The binder covered a surface of CSON003009, a protein from Culicoides sonorensis, where strands and loops meet a short helix, and where hydrophobic side chains lie among charged ones.

Target sequence: MRCNTFLFGIFLIFDLSSSVNYVPFMDESGIQSCMPDKKFNRADLSNFMILTKDSQLFANGTIKILHHIQAPLQVRFTTKRRILGKWVDGEFKRFMPNFCITMRSPVESFYQATKELDKCPFEKGQEFHFDMIPVTQKDIDTTSSLLGEWKLKVAIHYTILGDMGDCFISNWEVFEE

Starting minibinder, 67 residues: DKLATLQRLADEVAGFSPKGIFSRADFADLIRNAAAVVRNPDPDNDLSDEEFEQLVREVRAMMRAAR

A model of the two together, with the target as the first chain:
């Protein structure tokens, strides 16, 4: 099971096959910083959301570049989920050692959205606008229910094996359609 | 060519036992994505020779760091 990048990689967690349709909803609090100072460092996602409409996911809003971003752009996606009132590690995780390449790959579920981005490097003051851009769902194998509350965390390292430079967290709830 | 170089890099990854936060699957995934970019005919998404050579150097540097 592969999960995609910090902007759109969470959609693979909810990419389902066959007889049960899981429908994820991002909480209205949107995407928040999980850096110690609670601020966005190089990319501002405060006006960007993944919206759910007719059981489909869409990228919507604006991503603003606050500071120079260059390859390789290392991205770590992790999840937590709530089971019996407690937060436990979720099964979906992914590390992308070079997101500047991965975001250009047409085999990724988020390609329709990330092809709207310019190529790395990104410069301070660039803005990327998304007007309900669909995210492709992919089949996953699952032996357990995906229902309930999830936290999705995306950690960004702007230098090779460097310190975490941005951290994004979003809260989701998964329902059965 | 670029695809042949990526295949050789994939072979290096298969024989590699990474330590720390890296996994062999993460590198294999990156190489698969790079191949998909190379195969894509979209001229706006072309991977220049310079970009490709830098990618190969970066992958090898990360593999050395993860030994």

All structures and outcomes here came from computational prediction, and none was tested experimentally. Each round modified the current lead and was compared with it.

## Round 1

D46K and L47W changed a binder loop. D46 had hydrogen-bonded through its backbone to target R104, while L47 only grazed target I101 and R104. The variant was predicted to bind more weakly and was dropped. W47 rested against I101, but the backbone bond from position 46 moved to target K119, and binder N45 lost a backbone bond to R104. The added bulk or reversed charge may have unsettled the loop.

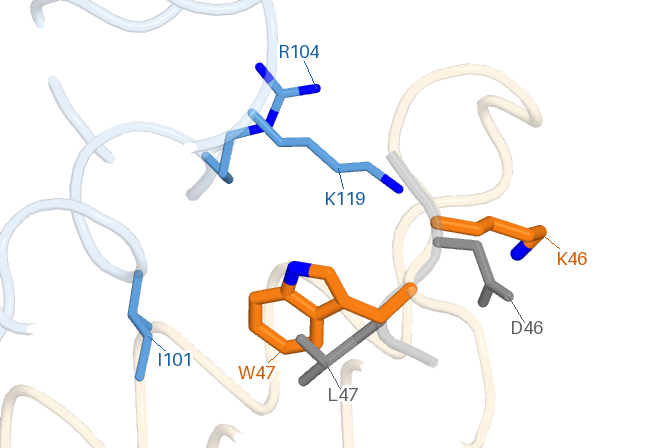
D46K and L47W with target I101, R104 and K119; old side chains are gray, new ones orange and target residues blue. Here and below, any dashes link polar atoms that lie close in one sampled model; the text follows the consensus of the predictions, so the two can differ.

## Round 2

D46E lengthened the same loop residue, and L55F enlarged a side chain in the binder's third helix that touched target I101. The pair was expected to enhance affinity and became the current lead. E46 kept the backbone bond to R104, F55 still met I101, and binder I21 gained contact with target L161. A ring might cover I101 better, though neither replacement was tested alone.

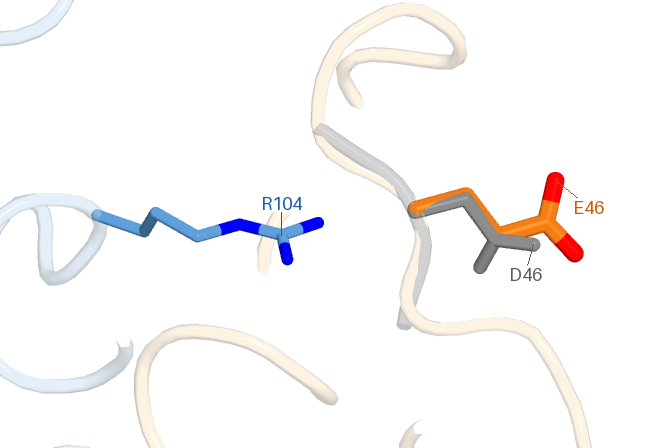
D46E with target R104.

## Round 3

R32I removed a charge from the binder's second helix, at a position with no consistent target contact. It was predicted to be tolerated, without gain, so the lead stood. I32 found no partner either, suggesting that this position contributed little.

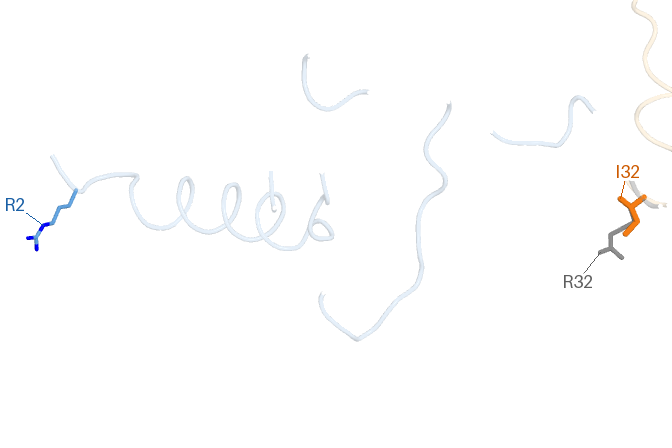
R32I with target R2.

## Round 4

K19P changed a loop residue with no steady partner, and N33Q lengthened a second-helix residue that hydrogen-bonded to target T102, S105 and E108. This was expected to be a much weaker binder. Q33 still reached all three, but bonded to S105 through backbone, and binder D29 lost its salt bridge to target R94. The longer amide may have fitted poorly, although the proline could also have contributed.

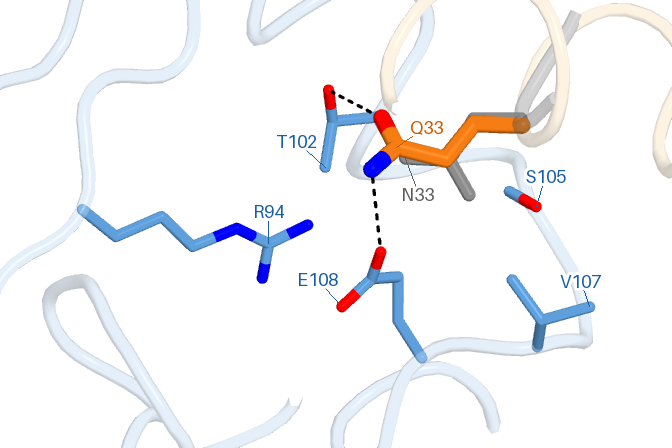
N33Q with target R94, T102, S105, V107 and E108.

## Round 5

N33S shortened that asparagine, while M62R put a charge in the third helix where methionine had lain against target P97 and I160. Together they were predicted to be severely damaging. Both new side chains only skimmed the target, and binder I21 lost its backbone bond to target R76. Serine was probably too short for the polar site, and arginine may have been ill suited to the hydrophobic one.

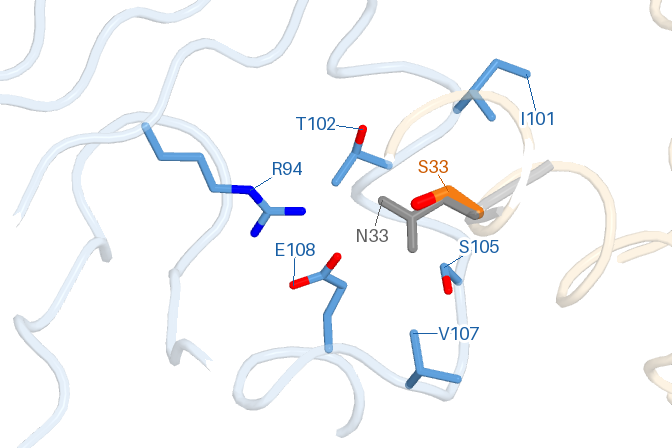
N33S with target R94, I101, T102, S105, V107 and E108.

## Round 6

D26F and R32H both lay in the second helix, where D26 sat against target F95 and P97 and R32 had no regular partner. The variant was predicted to bind far more weakly, and could not be placed reliably on the target. Since position 32 had accepted isoleucine, crowding by F26 was the likelier, though unproven, cause.

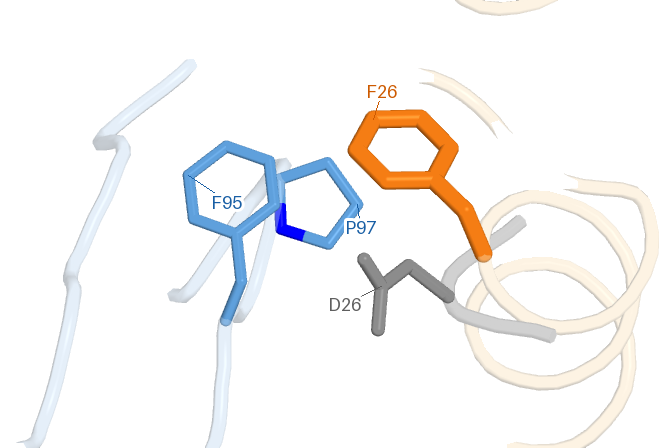
D26F with target F95 and P97.

## Round 7

A36V enlarged a second-helix alanine facing target P106 and V107. The replacement was expected to reduce affinity and was set aside. Valine kept both contacts, but binder N33 lost its bond to T102 and binder N40 no longer touched P106. The branched side chain probably held the helix slightly off the surface.

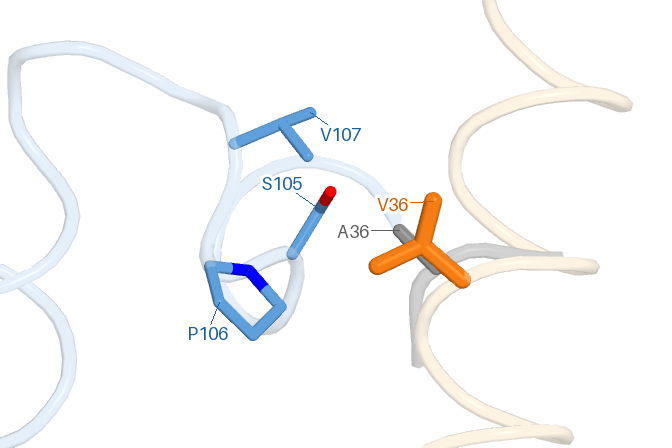
A36V with target S105, P106 and V107.

## Round 8

I21P changed a loop residue that touched target F95 and L161 and made a backbone hydrogen bond to target R76. Predicted to bind more tightly, this variant became the current lead. P21 gave up those interactions and leaned on R76 instead, while binder F22 gained contacts with target M96 and P97, and binder F27 with P97. Proline may have set the loop in a shape that seated both rings better.

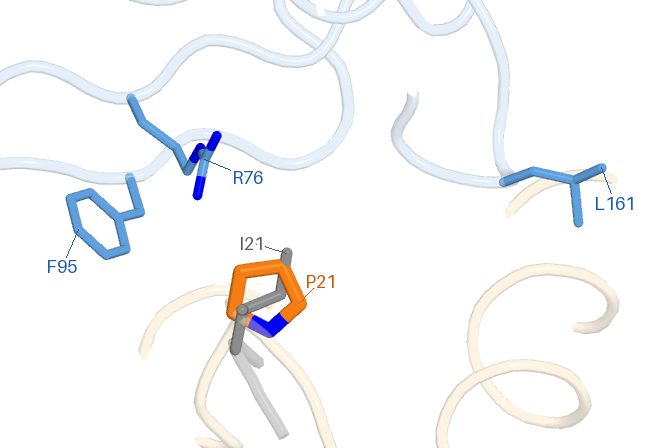
I21P with target R76, F95 and L161.

## Round 9

N33D came with P41G. In this lead, N33 touched target T102 and hydrogen-bonded to S105 and E108, while P41, in a loop, had no lasting contact. The pair was expected to reduce affinity sharply. No dependable binding arrangement emerged, so either the new charge or a looser loop could have been responsible.

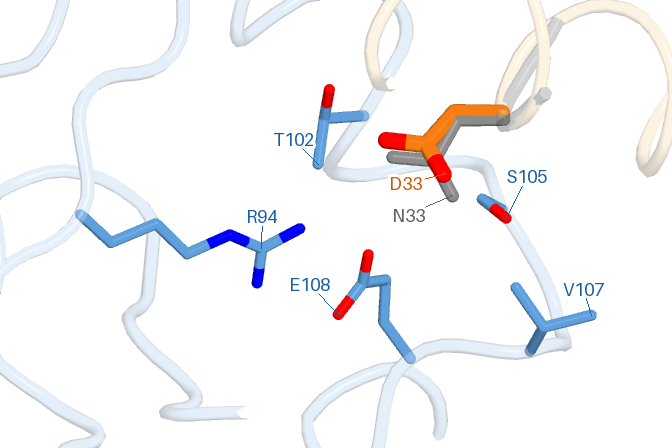
N33D, with the variant laid onto the earlier design's pose, beside target R94, T102, S105, V107 and E108.

## Round 10

N33D was next made alone, changing the amide beside target T102, S105 and E108 to a carboxylate. It too was predicted to be severely damaging, so this replacement was sufficient without P41G. D33 bonded to T102 but lost the bonds to S105 and E108, and binder D26 and F27 lost contact with P97. Aspartate cannot donate a side-chain hydrogen bond as asparagine does, and probably repelled E108.

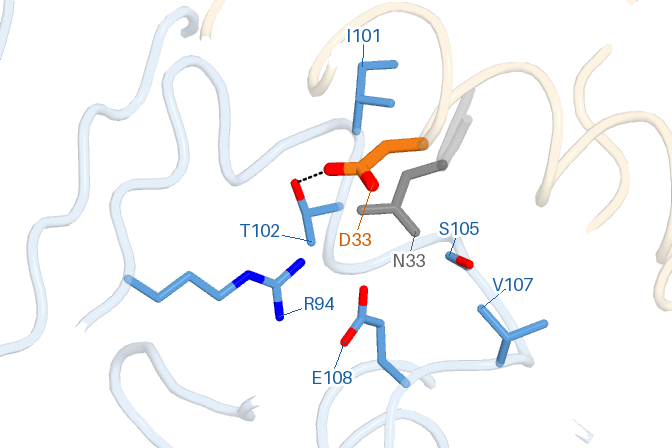
N33D with target R94, I101, T102, S105, V107 and E108.

## Round 11

F22I removed a loop ring lying across target Q74, F95, M96 and P97, and E58D shortened a third-helix residue touching target A71. The variant was predicted to bind about as tightly, and the lead was retained. However, the binder sat differently, with I22 against target I101, R104 and S105 and D58 in a salt bridge with R94. The result therefore did not show that the original interface could spare F22.

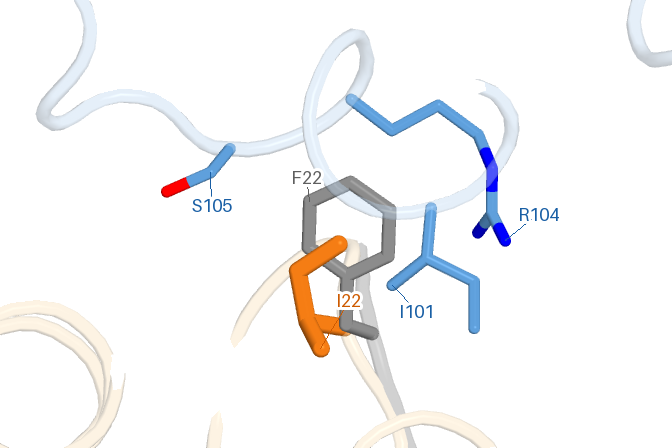
F22I, with the old binder laid onto the new pose, beside target I101, R104 and S105.

## Round 12

L47M replaced the loop leucine that brushed target I101 and R104. Affinity was expected to stay about the same, and the replacement was not kept. Methionine touched those residues just as lightly, and its similar size and hydrophobicity probably let it stand in for leucine.

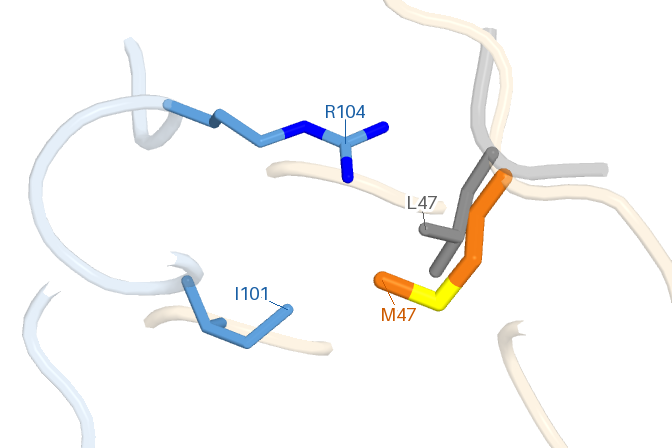
L47M with target I101 and R104.

## Round 13

F22Y added a hydroxyl to the ring covering target Q74 and F95 to P97, while D29P removed the second-helix salt bridge to target R94. A much weaker binder was expected from this pair. Y22 held no consistent contact and P29 scarcely reached R94. Proline may have distorted the helix, or the hydroxyl may have displaced the ring.

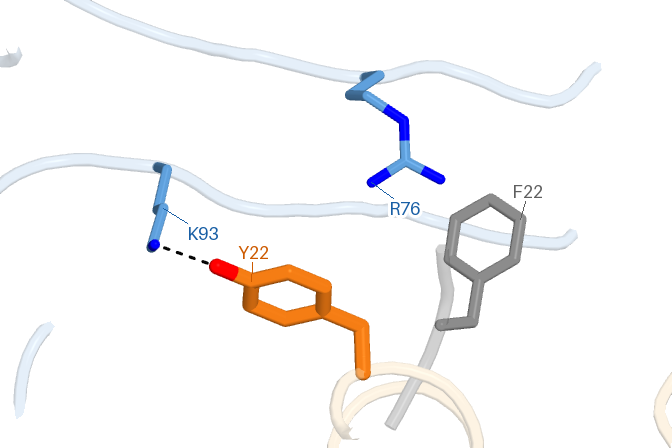
F22Y, with the old binder laid onto the new pose, beside target R76 and K93.

## Round 14

L47S put a small polar residue in place of the leucine at the fringe of target I101 and R104. The variant was predicted to bind far more weakly, with no trustworthy placement on the target. Such slight contacts did not explain the loss. Because methionine had been tolerated, a hydrophobic residue here may have supported the binder's own loop.

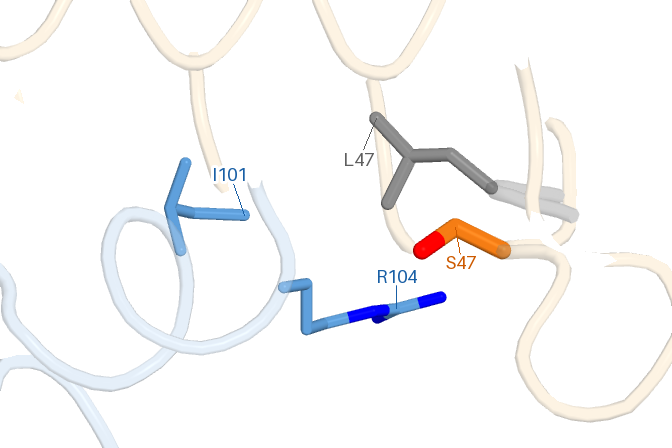
L47S, with the variant laid onto the earlier design's pose, beside target I101 and R104.

## Round 15

F27G removed a second-helix ring touching target P97, and A61K lengthened a third-helix residue that just reached target I160. The combination was expected to reduce affinity greatly. The binder shifted to another position, with G27 making no steady contact and K61 near the like charge of target K138. Losing the ring may also have destabilized the binder, but the two effects were not separated.

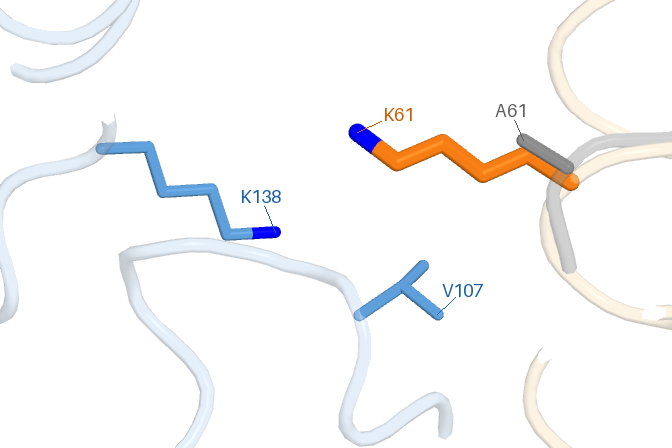
A61K, with the old binder laid onto the new pose, beside target V107 and K138.

## Round 16

N33Y placed an aromatic ring where asparagine had bonded to target S105 and E108. On its own, it was predicted to be highly damaging. The complex was too uncertain to interpret, but tyrosine was probably too large for a site that suited a small amide.

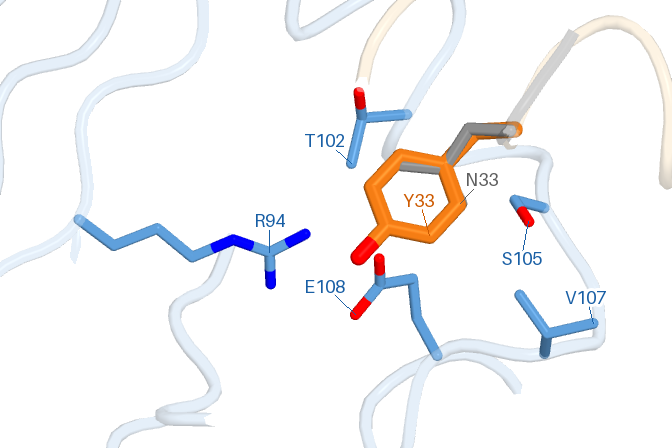
N33Y, with the variant laid onto the earlier design's pose, beside target R94, T102, S105, V107 and E108.

## Round 17

M62L and A65L changed the end of the third helix, where M62 contacted target P97 and I160 and A65 lightly touched I160. This was expected to be a far weaker binder, and no reliable arrangement was found. Branching at 62 or bulk at 65 may have crowded the surface near I160.

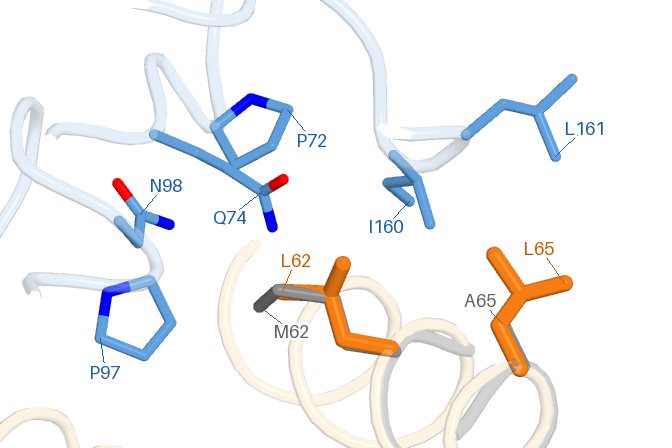
M62L and A65L, with the variant laid onto the earlier design's pose, beside target P72, Q74, P97, N98, I160 and L161.

## The final design and its interface

The best design was the lead from round 8, carrying I21P, D46E and L55F. It was predicted to bind more tightly than the starting design, with a confidently modelled interface.

Final sequence: DKLATLQRLADEVAGFSPKGPFSRADFADLIRNAAAVVRNPDPDNELSDEEFEQFVREVRAMMRAAR

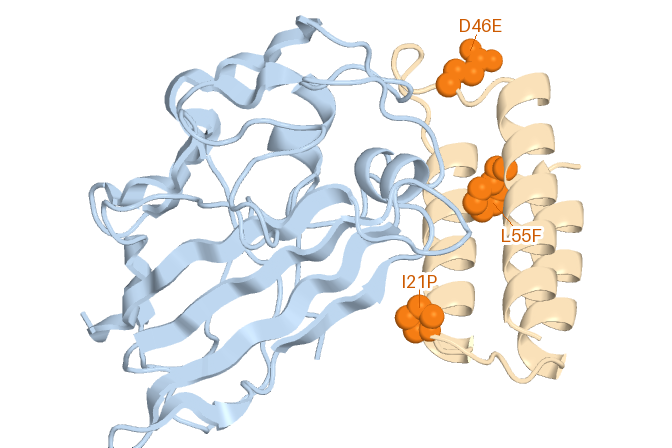
The final complex, with the target pale blue, the binder pale orange and side chains that differ from the start as orange spheres.

The predictions favored covering target F95, P97 and I101 with largely hydrophobic side chains, supplied by binder F22, F27, L30, F55 and M62, with proline at 21 beside target R76. At binder position 33 they favored asparagine, a small neutral amide bonding to target S105 and E108. Binder D29 paired with target R94, while N45, E46 and E51 held target R104 through hydrogen bonds and a salt bridge, though these were not tested singly.

The predictions also favored alanine at binder 36 and a medium-sized hydrophobic residue at 47, while position 32 seemed permissive. They argued most clearly against an acid or a large ring at 33, valine at 36 and serine at 47. Bulk at 26, proline at 29, glycine at 27 and replacing M62 also looked unfavorable, but only on the evidence of paired replacements.